The target is tRNA-specific adenosine deaminase from Tissierellales.

Target sequence: MDEHFMKEALKEAKYAYELLEVPVGAIIVYDGKIIGRGHNKVETLKNSLSHAEIIAIDEASKSMDAWRLIDSTMYVTLEPCAMCAGAIVNSRIKRLVIGSLDPKRGCAGSLINIVNHPSLNHRVEVETGILEKECTEILQNFFKELRKIKEINHSKSLDK

Starting binder sequence: QDPLERMIDADERMARENITDPEHRETALDFLAYARELAASSDPAVRAEARRQISYYSQYAELVHMGFSF

A model of the two together, with the target as the first chain:
């Protein structure tokens, strides 16, 4: 079940990849059904808020006609940053399933714990490592793609 | 100063301050150097490509900062 839904989050990450966005995807599941989807669109929409998690929460809230996503599970391919960790808590999501950890910026335990901090009025259950290899590989492949683009640019600049 | 050139200037400072690996830093700065070359044009299509190169820089820097072995 968790692997199935993480594959759906990876499909969203692939859409971001095709847009030349950092390939992060997220879905929100309630009662075994996907009620929200999102992928990174920061560069596309020119909006620092346009992370996969925020877009998925927005869609899920519309689907549920509610701002509280009680008993929902989010699947995300990369550990949430501070902004998204706060949004996940505020939306009352019950469970967060993470593919790849972010050692430098992750706010589900790596850099800092926001999602299940004991002093907050809502604590999110966290599971990590679901399809971790695949979630890491899509980021690595995107990094390689950017390096290819840089090499192409160097060739174009030299032709002048 | 042209806003596009101001953005490139700021990004170059951040790259030099925050990217410690010399090969990653050089790659990041190459995107910005090409963006600056393109930004010298007044052609809107060429300037749009300059902004795309800045976007590639931003995304590359994000991945480097994540610390994955790439």
């Amino acid at each position: 079940m968790d692997e199935h839904f993480m594959k759906e989050a990876l499909k969203e990450a692939k859409y971001a990849y095709e847009l030349l966005e950092v390939p992060v995807g997220a879905i929100i599941v309630y009662d075994g059904k996907i009620i929200g989807r999102g992928h990174n669109k920061v560069e596309t929409l020119k909006n620092s808020l346009s992370h996969a998690e925020i877009i998925a929460i927005d869609e899920a809230s519309k689907s549920m006609d509610a701002w509280r996503l009680i008993d929902s599970t989010m699947y995300v391919t990369l550990e949430p940053c501070a902004m998204c960790a706060g949004a996940i808590v505020n939306s009352r999501i019950k469970r967060l399933v993470i593919g790849s950890l972010d050692p430098k910026r992750g706010c589900a335990g790596s850099l800092i714990n926001i999602v299940n901090h004991p002093s907050l009025n809502h604590r999110v259950e966290v599971e990590t490592g679901i399809l971790e290899k695949e979630c890491t590989e899509i980021l690595q492949n995107f990094f390689k793609e950017l390096r290819k683009i840089k090499e192409i640019n160097h060739s174009k600049s030299l032709d002048k | 100063q042209d806003p596009l050139e101001r953005m490139i200037d700021a990004d170059e400072r951040m790259a030099r301050e925050n990217i410690t690996d010399p090969e990653h830093r050089e790659t990041a700065l190459d995107f910005l150097a090409y963006a600056r070359e393109l930004a010298a044009s007044s052609d809107p299509a060429v300037r749009a490509e300059a902004r795309r190169q800045i976007s590639y820089y931003s995304q590359y820097a994000e991945l480097v900062h994540m610390g994955f072995s790439f």

All structures and binding outcomes here are computed predictions, not measurements.

## Step 1: p.Phe31Met

Predicted binding to the target under p.Phe31Met is impaired. In the starting design, which remains the running best, Phe31 on binder helix 2 rests against target Leu146, Ile149 and Lys150. The methionine variant cannot be placed reliably, so a flexible chain may be a poor replacement for the ring.

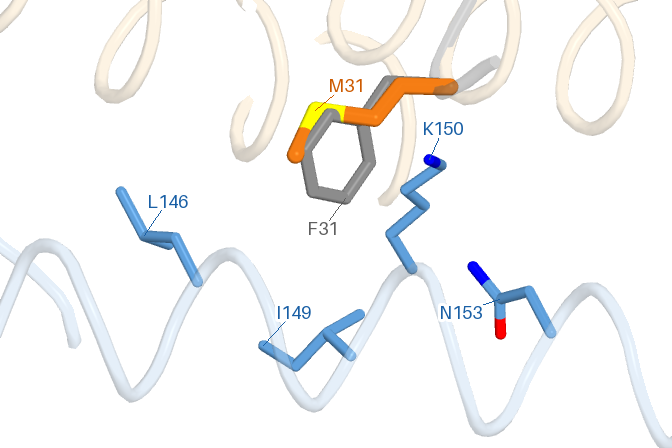
The p.Phe31Met site, with the old side chain gray, the new one orange, and target Leu146, Ile149, Lys150 and Asn153 blue. Dashes in these pictures mark polar contacts in a single prediction; the text goes by what most predictions agree on, which may be fewer bonds.

## Step 2: p.Phe31Glu

Variant p.Phe31Glu is predicted to be strongly affinity-lowering and is discarded. No dependable bound structure emerges. A likely cause is the cost of putting a carboxylate where the ring meets the target's nonpolar Leu146 and Ile149.

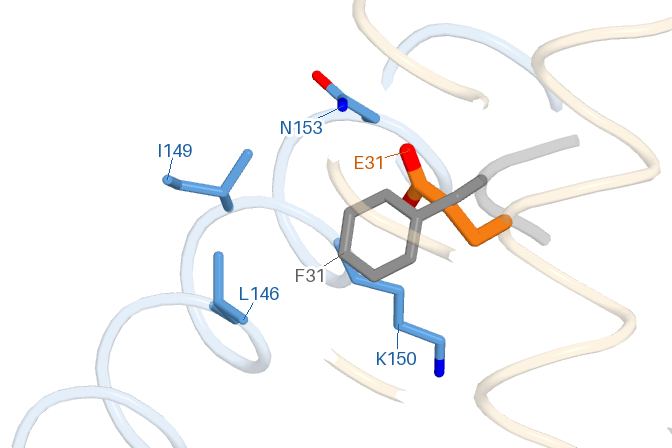
The p.Phe31Glu site with target Leu146, Ile149, Lys150 and Asn153.

## Step 3: p.Tyr34Asp

With p.Tyr34Asp in place, the binder is expected to bind about as before, so tyrosine stays. This helix 2 position trades contact with target Asn153 and Ser157 for a salt bridge to Lys150. Binder Asp30 loses its own bridge to that lysine and binder Phe31 loses some packing, so gains and losses may cancel.

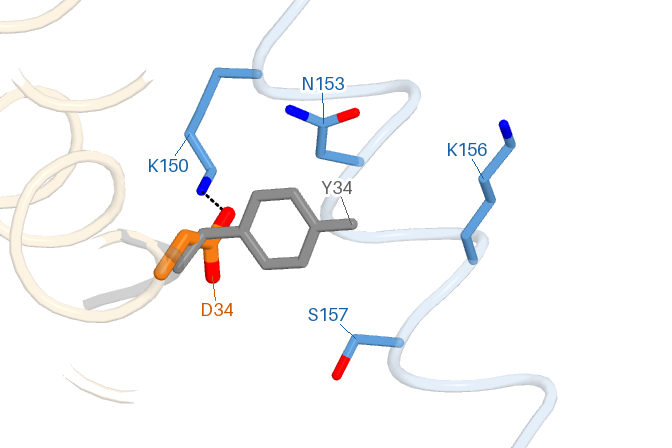
The p.Tyr34Asp site with target Lys150, Asn153, Lys156 and Ser157.

## Step 4: p.Glu62Met

The prediction for p.Glu62Met is enhanced affinity, and it joins the running best. Glu62 on binder helix 3 forms a salt bridge with target Arg105, whereas methionine lies against both Arg105 and Val22. Binder Phe68 also gains contact with target Gln140 and Phe143. Covering nonpolar surface seems to be worth more here than pairing charges.

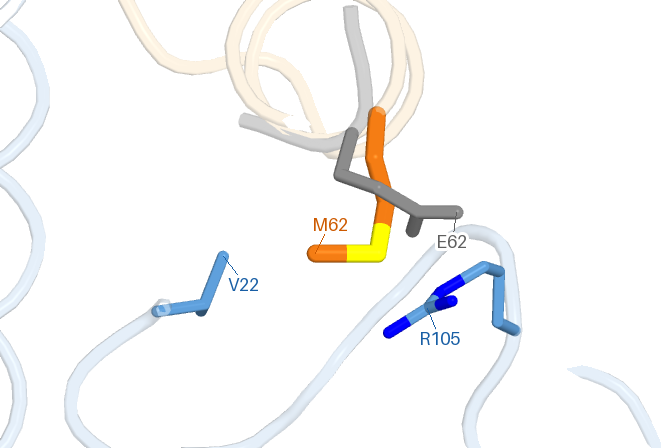
The p.Glu62Met site with target Val22 and Arg105.

## Step 5: p.Ser69Gln

The modelled complex with the p.Ser69Gln variant is about as tight as that of the running best, which keeps serine. Either loop residue hydrogen-bonds to target Gln140 through its backbone, which probably explains why the side chain matters little.

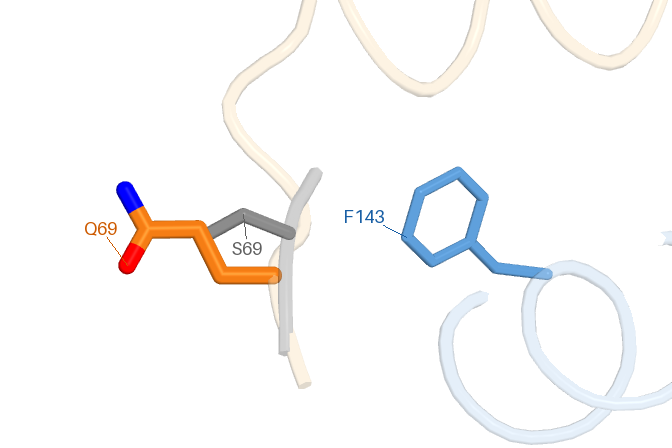
The p.Ser69Gln site with target Phe143.

## Step 6: p.Glu37His

Computed binding under p.Glu37His is roughly preserved, and the running best stands. Glu37 on binder helix 2 hydrogen-bonds to target Ser157 and pairs with Lys160, while histidine makes no lasting contact. These polar links appear to add little, perhaps because water competes for them.

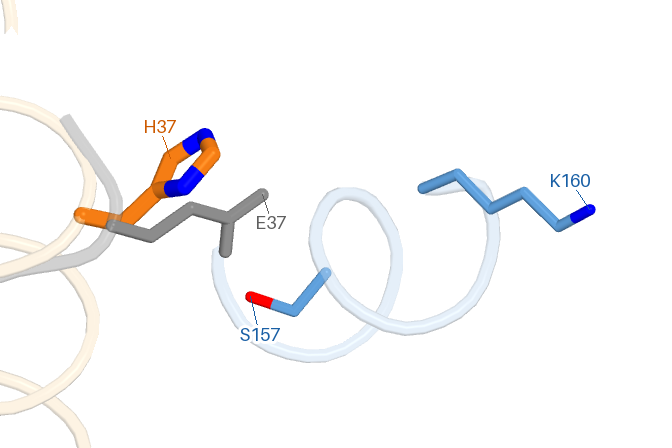
The p.Glu37His site with target Ser157 and Lys160.

## Step 7: p.Phe68Pro

Variant p.Phe68Pro is predicted to lower affinity sharply and is dropped. Phe68, in the binder's terminal loop, nestles against target Leu139, Gln140 and Phe143. The variant has no trustworthy docked arrangement. Proline both removes the aromatic ring and restricts the backbone, and either could be responsible.

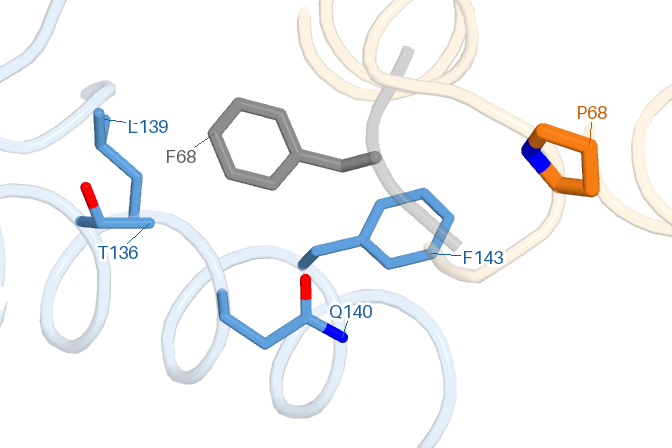
The p.Phe68Pro variant laid onto the earlier design's pose, with target Thr136, Leu139, Gln140 and Phe143.

## Step 8: p.Asp30Tyr

Once it carries p.Asp30Tyr, the binder is expected to bind far more loosely, so aspartate stays. Asp30 on binder helix 2 touches target Lys150 and forms a salt bridge with it. The variant's placement is uncertain, leaving lost charge and added bulk as possible causes.

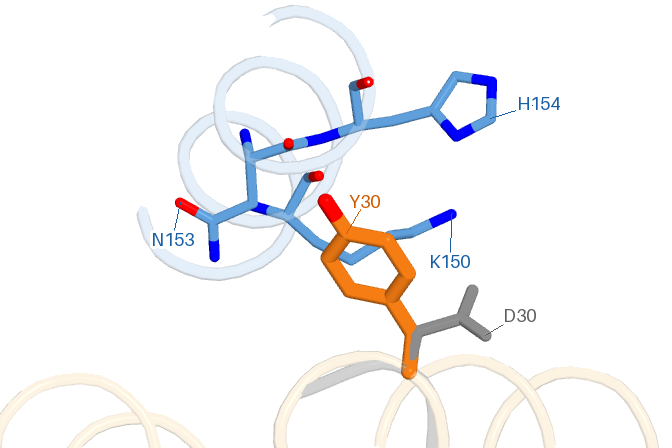
The p.Asp30Tyr variant laid onto the earlier design's pose, with target Lys150, Asn153 and His154.

## Step 9: p.Met66His

For p.Met66His, the prediction is reduced affinity, and methionine is retained. Met66 on binder helix 3 sits against target Leu78 and Asp102. Histidine hydrogen-bonds to Asp102 and reaches target Arg105 but leaves Leu78, while binder Met62 loses its hold on target Val22 and Arg105. The new bond apparently does not repay the lost packing.

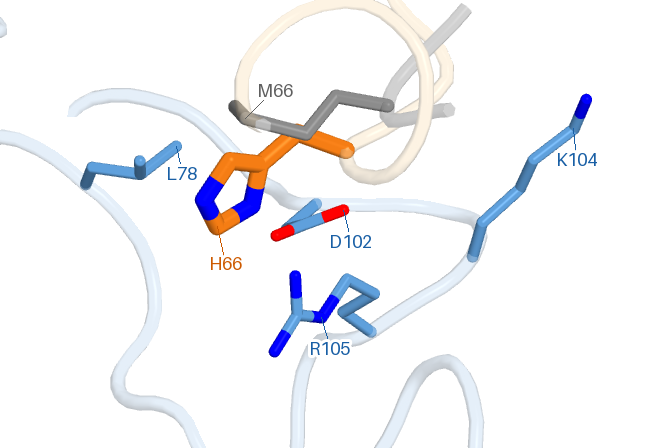
The p.Met66His site with target Leu78, Asp102, Lys104 and Arg105.

## Step 10: p.Phe31His

The modelled complex with the p.Phe31His variant is much less tight than that of the running best, which is unchanged. No reliable binding geometry is found. Together with methionine and glutamate, this smaller, polar ring suggests that the target patch at Leu146, Ile149 and Lys150 prefers a large hydrophobic ring.

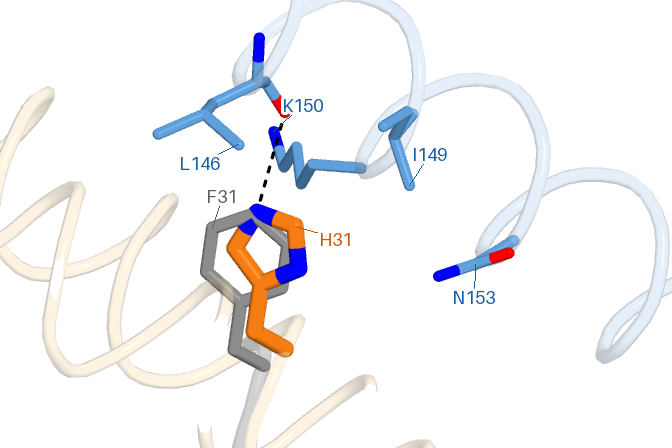
The p.Phe31His site with target Leu146, Ile149, Lys150 and Asn153.

## Step 11: p.Gln59Ile

Predicted binding under p.Gln59Ile is impaired, and the substitution is set aside. Gln59 on binder helix 3 hydrogen-bonds to the target backbone at Leu20 and Val22, and contacts Val22, Glu43 and Phe142. Isoleucine meets target Val22, Phe142 and Leu146, and the binder's terminal loop shifts its contacts. Its branched side chain may not fit well enough to offset the lost hydrogen bonds.

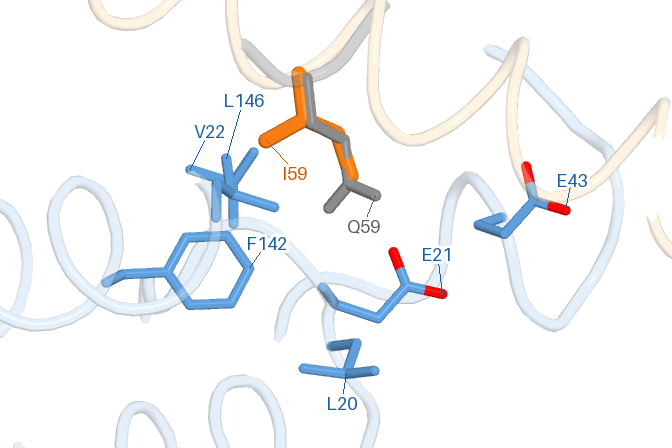
The p.Gln59Ile site with target Leu20, Val22, Glu43, Phe142 and Leu146.

## Step 12: p.Phe70Asp

Variant p.Phe70Asp is predicted to be affinity-enhancing and becomes the running best, keeping Met62. The binder's terminal Phe70 leans on target Phe143 and Arg147, whereas aspartate finds no consistent partner. Binder Phe68 moves from target Phe143 to Leu78 and Thr136, and binder Ser69 picks up Phe143 but loses its backbone hydrogen bond. Similar shifts accompany p.Gln59Ile, so the contacts do not clearly explain the gain.

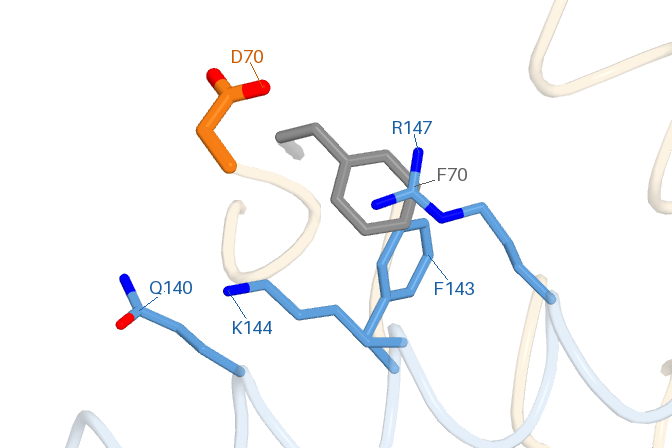
The p.Phe70Asp site with target Gln140, Phe143, Lys144 and Arg147.

## Step 13: p.Tyr60Glu

With p.Tyr60Glu, the binder is expected to hold the target far more loosely, so tyrosine remains. Tyr60 on binder helix 3 covers target Phe143 and Leu146. Glutamate still touches Phe143 and adds a salt bridge to target Arg147, but gives up Leu146. Even with new hydrogen bonds from binder His24 and Thr27, polar contacts seem unable to replace the aromatic packing.

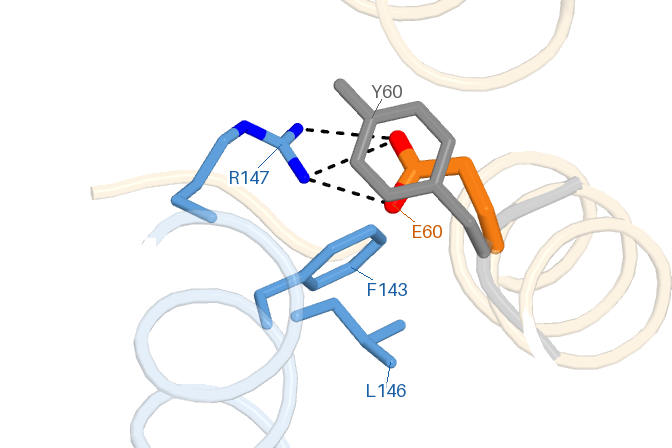
The p.Tyr60Glu site with target Phe143, Leu146 and Arg147.

## Step 14: p.Tyr34Phe

The prediction for p.Tyr34Phe is essentially affinity-neutral, and it is not carried forward. Binder Tyr34 now contacts target Asn153, and phenylalanine extends this to Lys156 and Ser157. Since aspartate is also tolerated, neither the hydroxyl nor the ring appears essential.

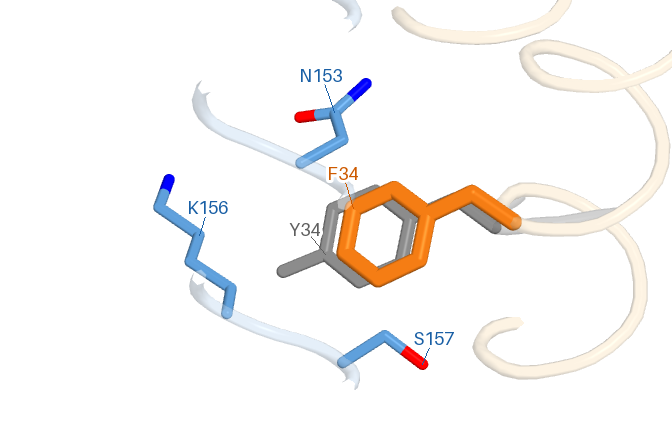
The p.Tyr34Phe site with target Asn153, Lys156 and Ser157.

## Step 15: p.Met62Glu

The computed complex with the p.Met62Glu variant is less tight than that of the running best, so Met62 stays. The reversion restores the salt bridge to target Arg105 but gives up Val22, and binder Met66 loses target Leu78. This agrees with step 4 in pointing to the value of nonpolar packing here.

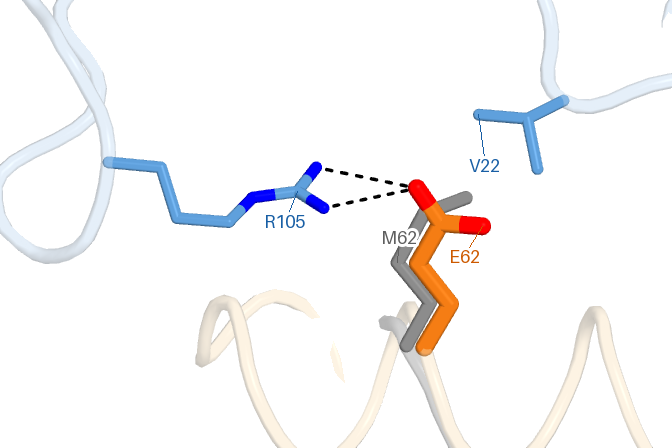
The p.Met62Glu site with target Val22 and Arg105.

## Step 16: p.Arg52Phe

Modelled binding under p.Arg52Phe is impaired, and arginine is kept. Arg52 on binder helix 3 only grazes target Leu20, and phenylalanine makes no persistent contact. Binder Gln59 even gains contacts with target Glu21 and Val22, so the interface offers no clear explanation.

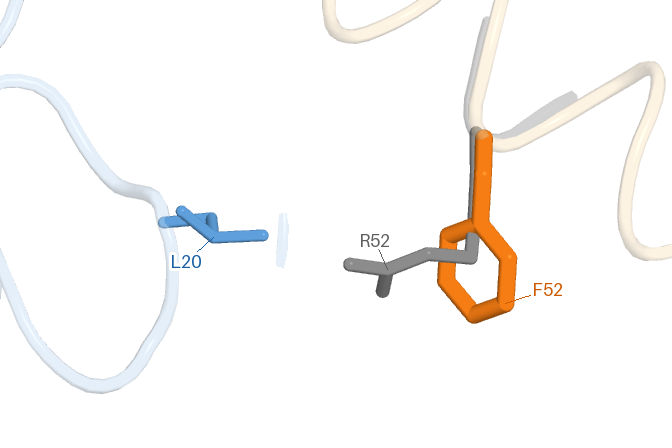
The p.Arg52Phe site with target Leu20.

## Step 17: p.Met66Asp

Variant p.Met66Asp is predicted to be severely affinity-lowering and is rejected. It cannot be positioned on the target with confidence. Aspartate would take a nonpolar partner away from target Leu78, as histidine does, and would also bring a like charge near target Asp102.

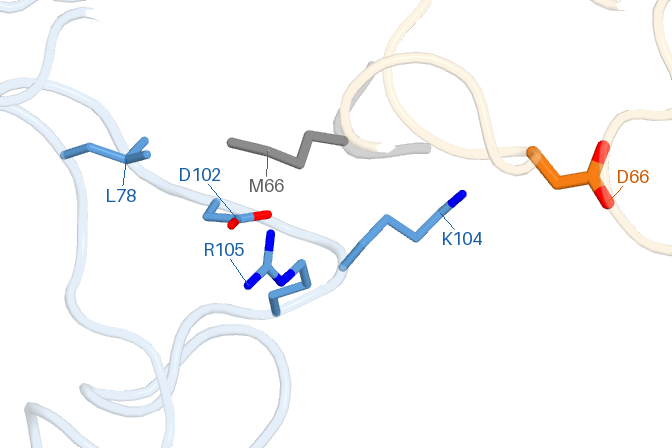
The p.Met66Asp variant laid onto the earlier design's pose, with target Leu78, Asp102, Lys104 and Arg105.

## Step 18: p.Glu37Tyr

Carrying p.Glu37Tyr, the binder is expected to bind much as before, and glutamate stays. The hydrogen bond to target Ser157 disappears, and tyrosine forms nothing stable in its place. As with histidine, this suggests that binder position 37 contributes little.

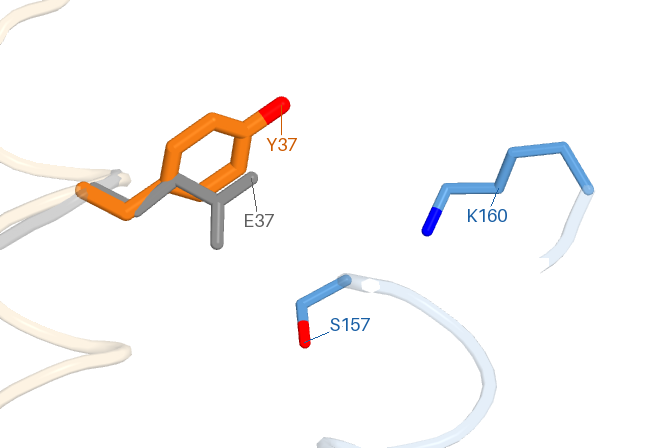
The p.Glu37Tyr site with target Ser157 and Lys160.

## Step 19: p.Gln59Phe

For p.Gln59Phe, the prediction is enhanced affinity, and it enters the running best. Phenylalanine keeps contact with target Val22 and Phe142 while giving up Glu43 and the hydrogen bond to the Leu20 backbone. Binder Arg52 now meets Glu43, and the terminal loop rearranges again. A broad ring may fill this site better than isoleucine does, although isoleucine is tested only on a design without Asp70.

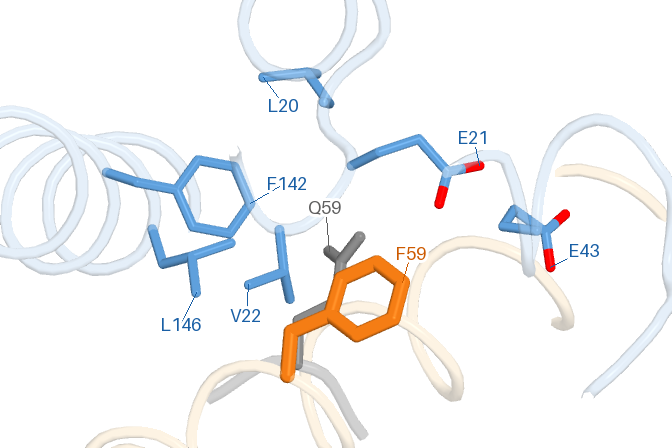
The p.Gln59Phe site with target Leu20, Val22, Glu43, Phe142 and Leu146.

## The resulting design

The overall best design combines p.Gln59Phe, p.Glu62Met and p.Phe70Asp, and is predicted to bind far better than the starting binder. Its interface is modelled with confidence. In it, binder Asp70 forms a salt bridge with target Arg147, a contact not seen when that substitution first enters.

Final binder sequence: QDPLERMIDADERMARENITDPEHRETALDFLAYARELAASSDPAVRAEARRQISYYSFYAMLVHMGFSD

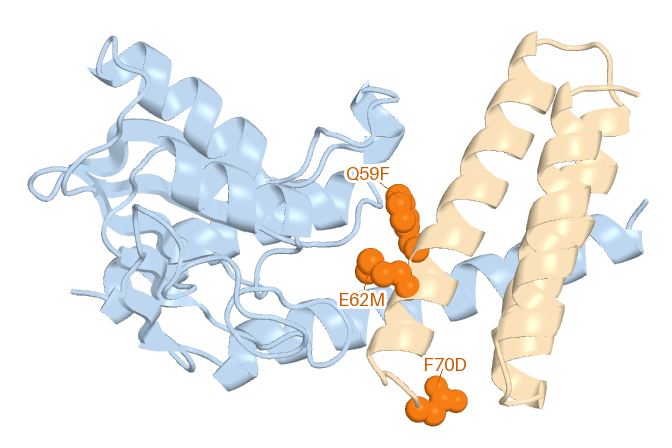
The whole final complex, with the target pale blue, the binder pale orange and the side chains that differ from the start as orange spheres.

## What this target wants from a binder

The predictions favor aromatic side chains along the target's helical stretch from Leu139 to Lys150. Binder Phe31 covers Leu146 and Ile149, Tyr60 covers Phe143 and Leu146, and Phe68 covers Leu139 and Phe143. Every replacement tried at these positions lowers predicted affinity. Binder Tyr56, Leu63 and Val64 share this surface but are untested.

They also favor hydrophobic residues of suitable shape on binder helix 3: Phe59 against target Val22 and Phe142, Met62 against Val22 and Arg105, and Met66 against Leu78. Aspartate is preferred to the aromatic alternative at binder positions 30 and 70, near target Lys150 and Arg147, and arginine to phenylalanine at 52. Binder positions 34, 37 and 69 tolerate the substitutions tried.

The changes to avoid, by these predictions, are proline at binder position 68, isoleucine at 59, and charged or strongly polar replacements at 31, 60, 62 and 66, even when they offer a new salt bridge or hydrogen bond.